The target is a DUF192 domain-containing protein from a Gammaproteobacteria bacterium: MQLRLLTILLLLVACGPSSEAVERDPALAGYFSAPLKIEGEETSHDIVAYLAVTERQRQHGLMFVRQLPDDHGMLFIYDQPRHISMWMKNTFIPLDMLFIRADGVIDSIVTDTTPHSLDSIRAANPVVAVLELNAGSVERLGIKTGDRIIYRAFTAGD

The starting nanobody, numbered sequentially along its chain, is: QVQLVESGGGLVQAGGSLRLSCAASGFIENVLYEGWYRQAPGKEREFVAAIDSEDGSTYYADSVKGRFTISRDNAKNTVYLQMNSLKPEDTAVYYCAVDLLQDPDDFGYYDYWGQGTQVTVSS

A model of the two together, with the target as the first chain:
């Protein structure tokens, strides 16, 4: 009986790679992360994204984070399309924001946000997700509206 | 109507310590963070420290990390800021604040703020 419980527990631990001894900002300690790809016409970029799926996780976001690796970001996921608003409250680092439709297509982009700003940054159209990256990532990676985010939350039913 | 009341400010010599308190007059629902901000004359209000209401994680501005400690006493419904190794540049009005969970489509900035308490650090 204990052997079966230990086996199940080991499998669950093995499925949580974000708990490894990886140097991450303490503000991100409670987040799961997952790989995703950003695909353009001729480019593909791998990003490790922290997943903000609950309201508390989304409102915490990247607050208090002092540094984020250039191949890392945060993916904010909503259960249905809406006019998502973002802000930079308690956010120390400048960001690029990608507003993402249900099919994974980048609908609009806001670059080089102002740390600590309480100004609302609103999606141009209803979207289901936002990917936040370090400011300058859009230019560096050549990301454009119409590019696609490849991640399991964006269904093949597009 | 909930009010936040700061206390513990005052005049202190450089290198000294102060402990600020923030008491809430009632229960506040849907709290995300409780924290401290400060405003020096002629400057914008700046973040000092915050504590997560669920798991107790703490966050600090670089300028105060290692010198200031935020804590919470749930029984007294009070948040504290222990300020050690004070410097003249810590001179400011200190405000406590409560950040609430809000609808992401409507950033109604309905946070609770205290009236502020003066901290003056003499050189």
């Amino acid at each position: 009986m204990q052997l079966r419980l230990l086996t199940i527990l080991l499998l669950l631990v093995a499925c949580g790679p974000s708990s490894e001894a990886v140097e991450r900002d303490p503000a991100l300690a409670g987040y799961f992360s997952a790989p995703l790809k950003i695909e353009g016409e001729e480019t593909s970029h791998d990003i490790v994204a922290y997943l903000a799926v609950t309201e508390r996780q989304r409102q915490h976001g990247l607050m208090f984070v002092r540094q984020l690796p250039d191949d890392h970001g945060m993916l904010f996921i909503y259960d249905q399309p809406r006019h998502i608003s973002m802000w930079m409250k308690n956010t120390f680092i400048p960001l690029d924001m990608l507003f993402i439709r249900a099919d994974g297509v980048i609908d609009s982009i806001v670059t080089d946000t102002t740390p600590h700003s309480l100004d609302s940054i609103r999606a141009a159209n209803p979207v289901v997700a936002v990917l936040e990256l370090n400011a300058g990532s859009v230019e560096r990676l050549g990301i454009k509206t119409g590019d696609r985010i490849i991640y399991r939350a964006f269904t093949a039913g597009d | 109507q909930v009010q936040l009341v700061e206390s513990g400010g005052g005049l202190v010599q450089a290198g000294g310590s102060l402990r600020l308190s923030c008491a809430a007059s009632g229960f506040i629902e849907n709290v995300l963070y409780e924290g401290w901000y400060r405003q020096a004359p002629g400057k914008e209000r700046e973040f000092v420290a915050a504590i997560d209401s669920e798991d107790g994680s703490t966050y600090y501005a670089d300028s105060v990390k290692g010198r200031f400690t935020i804590s919470r006493d749930n029984a007294k419904n009070t948040v504290y800021l222990q300020m050690n190794s004070l410097k003249p540049e810590d001179t400011a009005v200190y405000y406590c604040a409560v950040d609430l969970l809000q609808d992401p489509d409507d950033f109604g900035y309905y946070d609770y703020w205290g009236q502020g308490t003066q901290v003056t650090v003499s050189s």

All structures and binding effects here are computed rather than measured.

What does Tyr109→Leu do in the nanobody's CDR3?

Result: Predicted binding is about the same, and the starting design remains the baseline. Tyrosine lies against target Trp87 and hydrogen-bonds to the backbone of target Leu118, while leucine makes no lasting contact. New packing by binder Pro104 on target Ser85, Met86 and Trp87 may compensate.

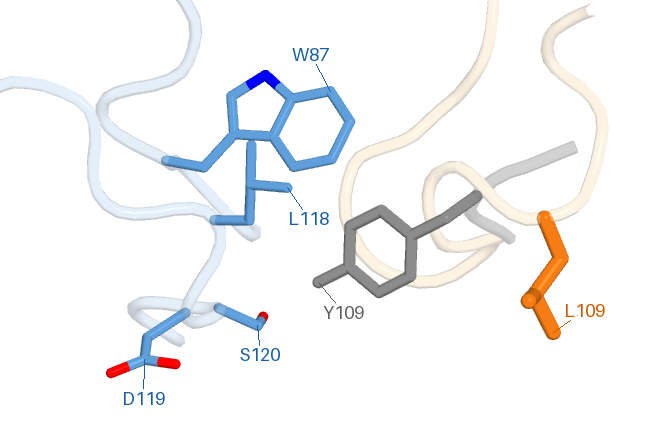
Tyr109→Leu near target Trp87 and Leu118, with the old side chain gray, the new one orange and target residues blue. These views use one predicted model apiece and draw its polar contacts as dashes; the text goes by what most predictions agree on, which may be fewer bonds.

How does Asp52→Ser fare in CDR2?

Result: It is predicted to weaken binding greatly. Aspartate forms a salt bridge with target Arg56, which neutral serine cannot reproduce. The mutant cannot be placed reliably on the target, so blaming the lost charge is an inference.

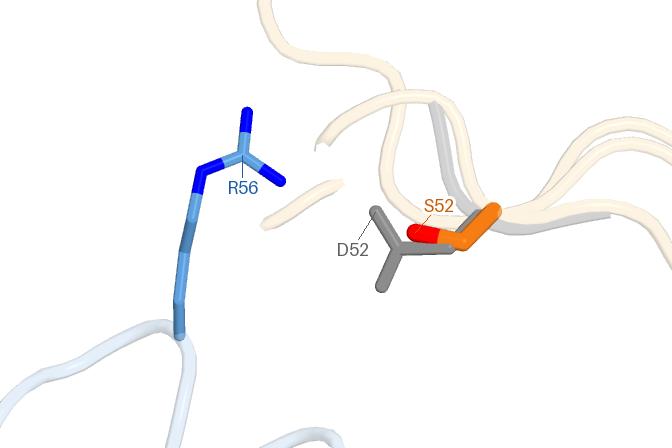
Asp52→Ser beside target Arg56.

What if CDR1 takes Val31→Trp and Leu32→Gln together?

Result: This design is expected to be a much weaker binder. Both original residues hydrogen-bond to target Arg56 through their backbones, and the leucine also rests on target Arg56 and Gln59. Added bulk or polarity might disturb this fit, but neither mutation can be singled out.

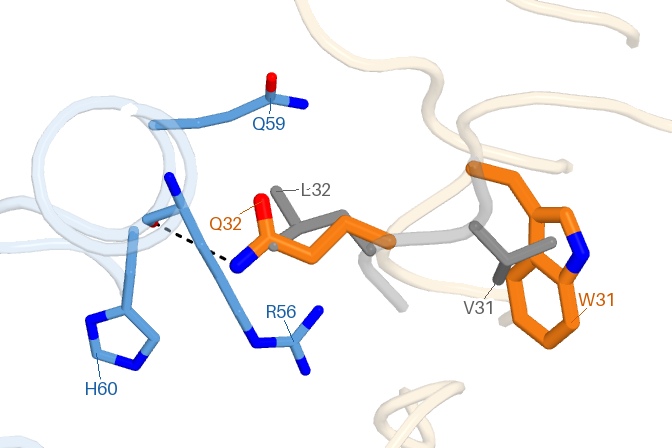
Val31→Trp and Leu32→Gln with target Arg56, Gln59 and His60.

What follows from Tyr59→Phe in CDR2 with Phe107→Val in CDR3?

Result: The predicted effect is neutral, so the baseline stays. Phenylalanine keeps the tyrosine's packing on target Ala27 and Phe64, suggesting that the hydroxyl is dispensable. Valine gives up contacts with target Ser85, Met86 and Trp87, and why the pair tolerates that loss is unclear.

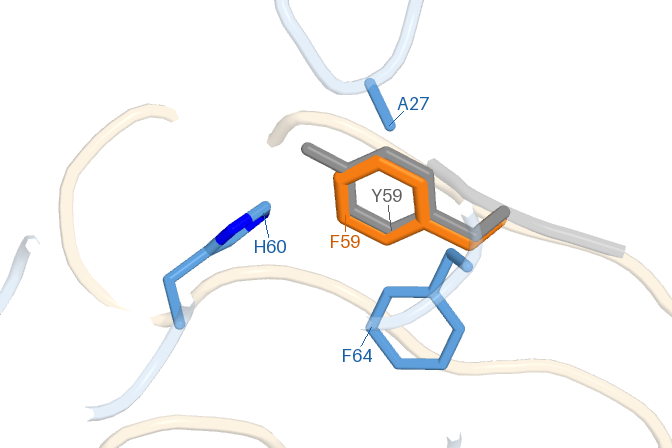
Tyr59→Phe near target Ala27, His60 and Phe64.

How does the design respond to Ala50→Met in CDR2?

Result: It is inferior by the score. The small alanine sits against target Phe64. Methionine may be too long for that space, though there is no dependable model to show a clash.

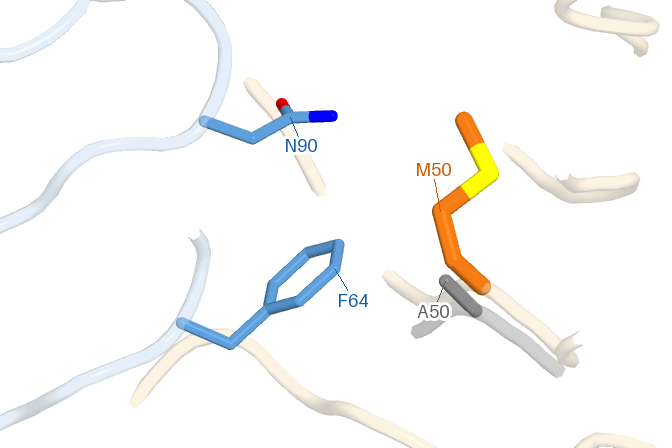
Ala50→Met with target Phe64 and Asn90.

What about Ser53→Gly in CDR2 plus Asp111→Thr in CDR3?

Result: The predicted effect is strongly negative. In the baseline, the serine hydrogen-bonds to target Arg56 and the aspartate forms a salt bridge with target Lys89. The pair removes serine's side chain and aspartate's charge, and the two effects cannot be separated.

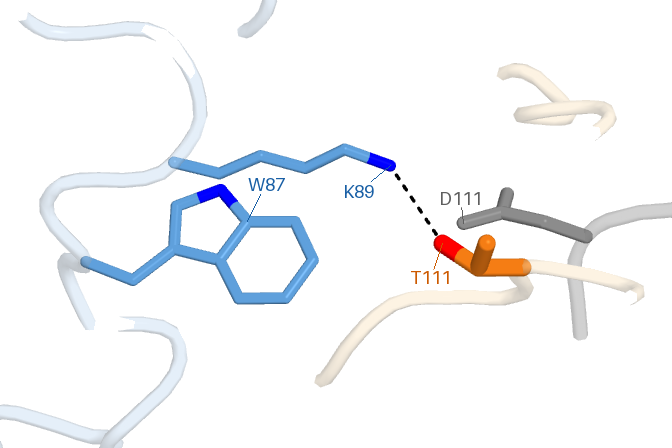
Asp111→Thr near target Trp87 and Lys89.

What happens with Asp99→Lys and Tyr109→Asp, both in CDR3?

Result: Binding is predicted to weaken sharply. Binder Asp99 pairs with target Lys89 and hydrogen-bonds to target Asn90, so lysine could turn attraction into repulsion. The second mutation also takes a ring away from target Trp87, and either change could contribute.

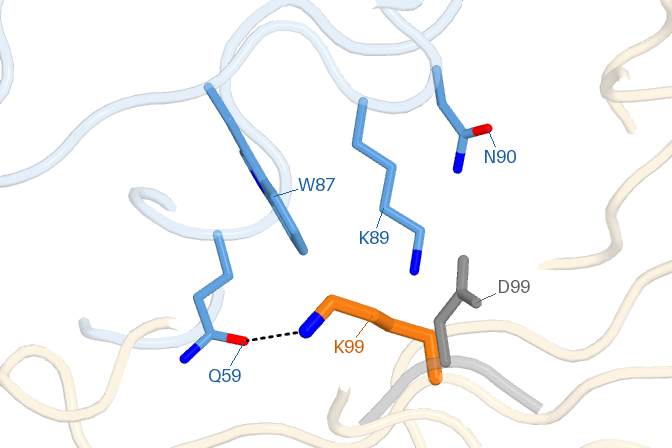
Asp99→Lys among target Gln59, Trp87, Lys89 and Asn90.

What does Asp111→Asn do alone?

Result: A weaker binder is expected. Asparagine has nearly aspartate's shape but cannot form the salt bridge with target Lys89. No reliable arrangement emerges, and the amide may simply be a poorer partner for that lysine.

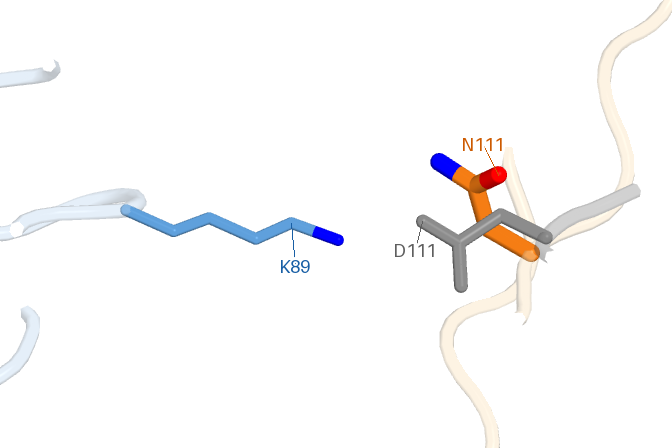
Asp111→Asn beside target Lys89.

And Asp111→Met at the same position?

Result: This design is far inferior by the score. The longer, largely nonpolar methionine offers target Lys89 no side-chain oxygen, which suggests that a short polar residue suits this spot better.

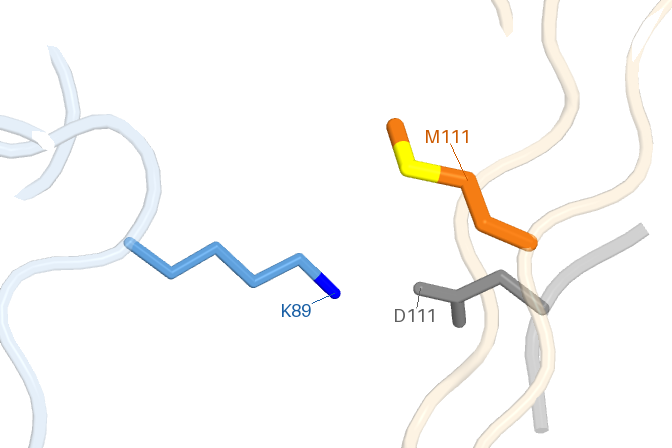
Asp111→Met beside target Lys89.

How do Tyr59→Asn in CDR2 and Leu101→Thr in CDR3 fare together?

Result: The predicted effect is negative. The tyrosine covers target Ala27 and Phe64, while the leucine lies along target Arg56 and Gln59. Smaller, more polar replacements may lose packing at either site, although the new geometry is uncertain.

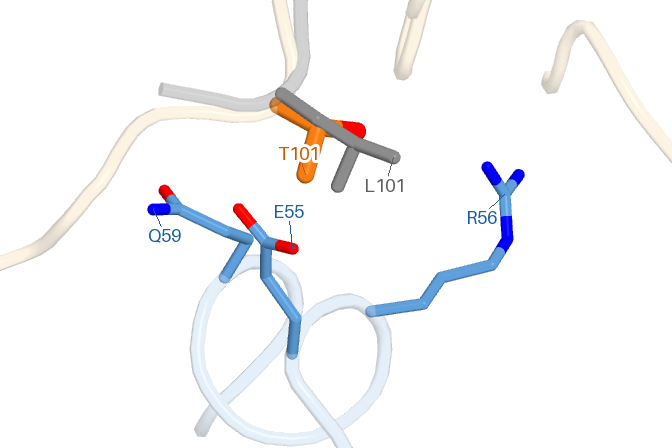
Leu101→Thr near target Glu55, Arg56 and Gln59.

What comes of Gly108→Pro in CDR3?

Result: It is predicted to strengthen binding greatly and becomes the baseline. Glycine makes no consistent contact, and proline only grazes target Trp87. Elsewhere, binder Leu100 gains a backbone hydrogen bond to target Gln59, and binder Tyr109 settles against the same residue.

Because proline restricts backbone motion, it may hold the loop in a shape that fits the target. That benefit apparently outweighs bringing binder Asp103 near the like charge of target Glu55.

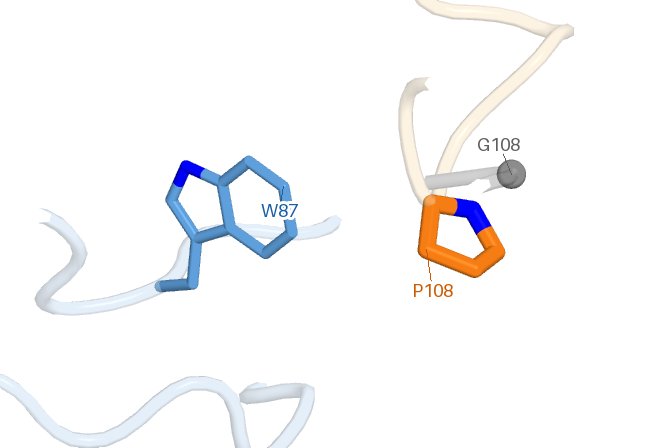
Gly108→Pro beside target Trp87.

What if Tyr33→Asp in CDR1 is combined with Asp111→Thr?

Result: This design is expected to be a stronger binder, and both mutations join the baseline. Aspartate keeps the tyrosine's hydrogen bond and packing with target His60 but no longer reaches target Phe64. Threonine replaces the salt bridge to target Lys89 with a hydrogen bond. Binder Leu32 also gains contact with target His60, and binder Phe47 with target Asn90.

Neither mutation can take the credit alone. Asp111→Thr fares poorly alongside Ser53→Gly, so the companion mutation or the presence of binder Pro108 probably matters.

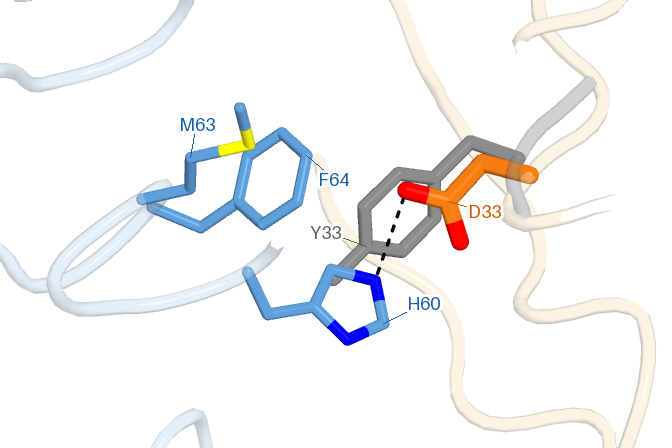
Tyr33→Asp with target His60, Met63 and Phe64.

What is the effect of Leu32→Tyr with Tyr59→Arg?

Result: The pair is far inferior by the score. The leucine nestles among target Arg56, Gln59 and His60, where a ring may be too bulky. Arginine would bring a charge to the nonpolar patch of target Ala27 and Phe64. Without a trustworthy structure, both explanations remain open.

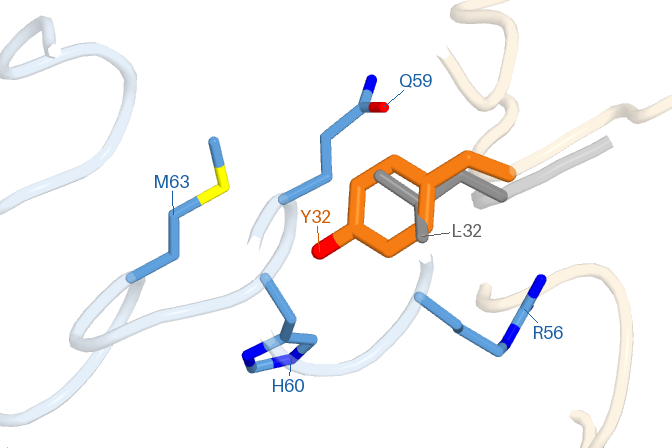
Leu32→Tyr among target Arg56, Gln59, His60 and Met63.

How does Leu100→Phe behave in CDR3?

Result: A much weaker binder is expected. Leucine engages target Gln59 only through its backbone, so direct contacts do not explain the drop. The larger ring may disturb the shape of the loop.

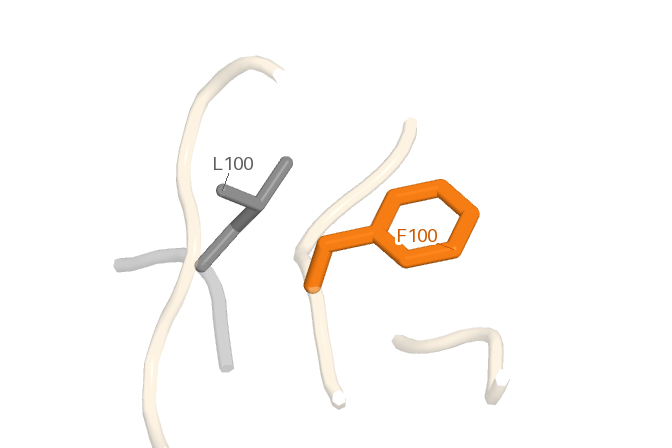
Leu100→Phe, with no target residue near enough to draw.

What about Asp103→Ser and Tyr109→Phe, both in CDR3?

Result: Predicted binding is essentially unchanged, and neither mutation is kept. In this baseline the aspartate forms a salt bridge with target Arg82, whereas serine merely brushes target Glu55. Binder Asp105 also pairs with that arginine, perhaps cushioning the loss. Phenylalanine preserves the tyrosine's packing on target Gln59 and Trp87.

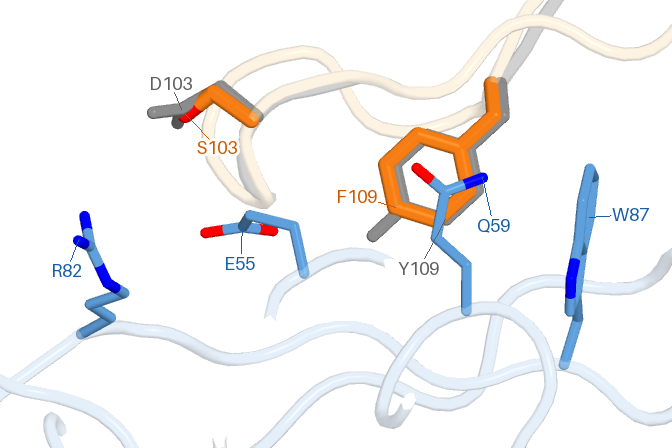
Asp103→Ser and Tyr109→Phe with target Glu55, Gln59, Arg82 and Trp87.

What does Asp33→Thr do in CDR1?

Result: It is predicted to weaken binding severely. Aspartate touches and hydrogen-bonds to target His60, while threonine holds no persistent contact, perhaps because its hydroxyl has a shorter reach. Binder Phe47 also slips from target Asn90, and binder Pro104 from target Arg82.

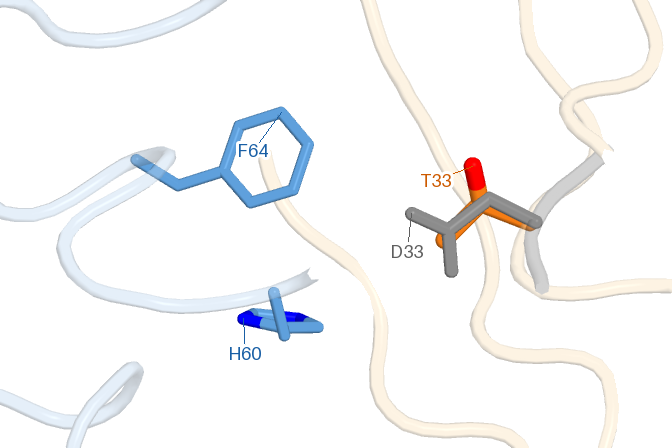
Asp33→Thr near target His60 and Phe64.

How does Leu100→Val compare with the baseline?

Result: The predicted effect is strongly negative. The backbone hydrogen bond to target Gln59 disappears, and binder Leu32 loses its packing on target Arg56 and His60, although other contacts form nearby. Valine branches close to the backbone and may reshape the loop. Together with the phenylalanine result, this suggests that leucine's particular shape matters.

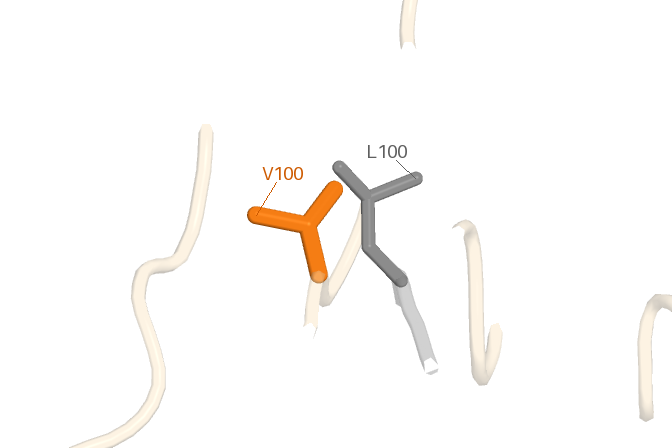
Leu100→Val, with no target residue close enough to appear.

What follows from Phe107→Tyr with Tyr109→Lys in CDR3?

Result: This design is inferior by the score. Binder residue 107 leaves target Ser85, Met86 and Trp87, keeping Ser120 and reaching Arg122. Lysine gives up the tyrosine's contact with target Gln59, lies along target Ser85, Met86 and Trp87, and hydrogen-bonds to Ser85 and Ser120. The new contacts apparently do not offset the losses, which include binder Asp105's salt bridge to target Arg82.

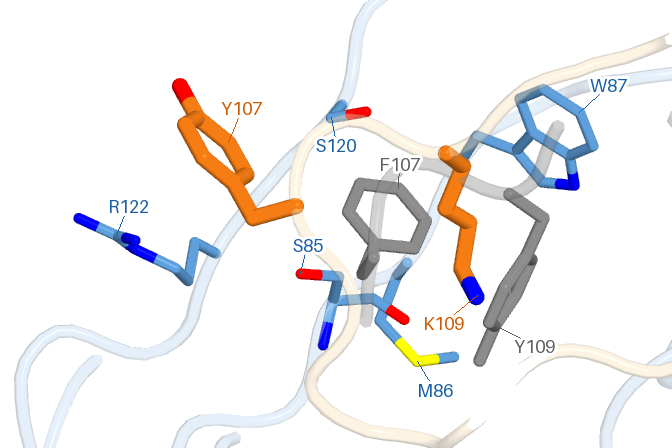
Phe107→Tyr and Tyr109→Lys near target Ser85, Trp87, Ser120 and Arg122, with the old binder laid onto the new pose.

The best design, far superior to the start by the score, carries Tyr33→Asp, Gly108→Pro and Asp111→Thr: QVQLVESGGGLVQAGGSLRLSCAASGFIENVLDEGWYRQAPGKEREFVAAIDSEDGSTYYADSVKGRFTISRDNAKNTVYLQMNSLKPEDTAVYYCAVDLLQDPDDFPYYTYWGQGTQVTVSS

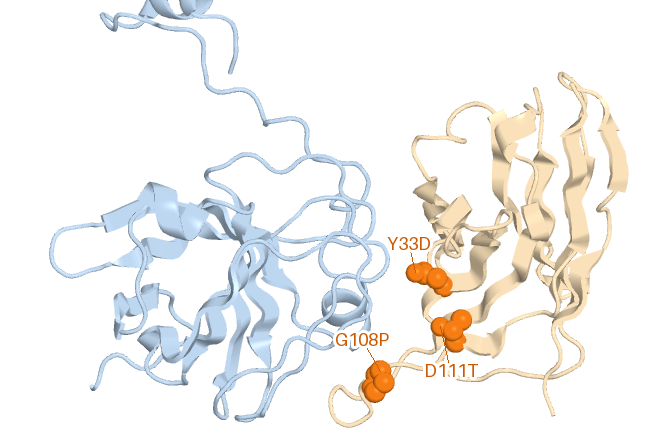
The final complex, with the target pale blue, the binder pale orange and the mutated side chains as orange spheres.

The predictions favor a binder that meets this target's positive charges with acidic side chains: Asp52 and Glu54 for target Arg56, Asp62 for Arg66, Asp99 for Lys89 and Asp105 for Arg82. Binder position 33 should reach target His60 with a hydrogen bond. Position 111 suits aspartate or, in the final combination, threonine.

They also favor closely fitted packing from the binder: leucines at 32 and 101 around target Arg56 and Gln59, and a small Ala50 with rings at 47 and 59 around target Phe64. Binder Pro108 and Leu100 appear to shape CDR3, while positions 107 and 109 tolerate some nonpolar substitutions.

The predictions argue against serine at binder position 52, threonine at 33, methionine at 50, asparagine or methionine at 111, and replacing Leu100. Less certainly, since these come from paired mutations, they discourage changing Leu32 or placing a positive charge at 59, 99 or 109.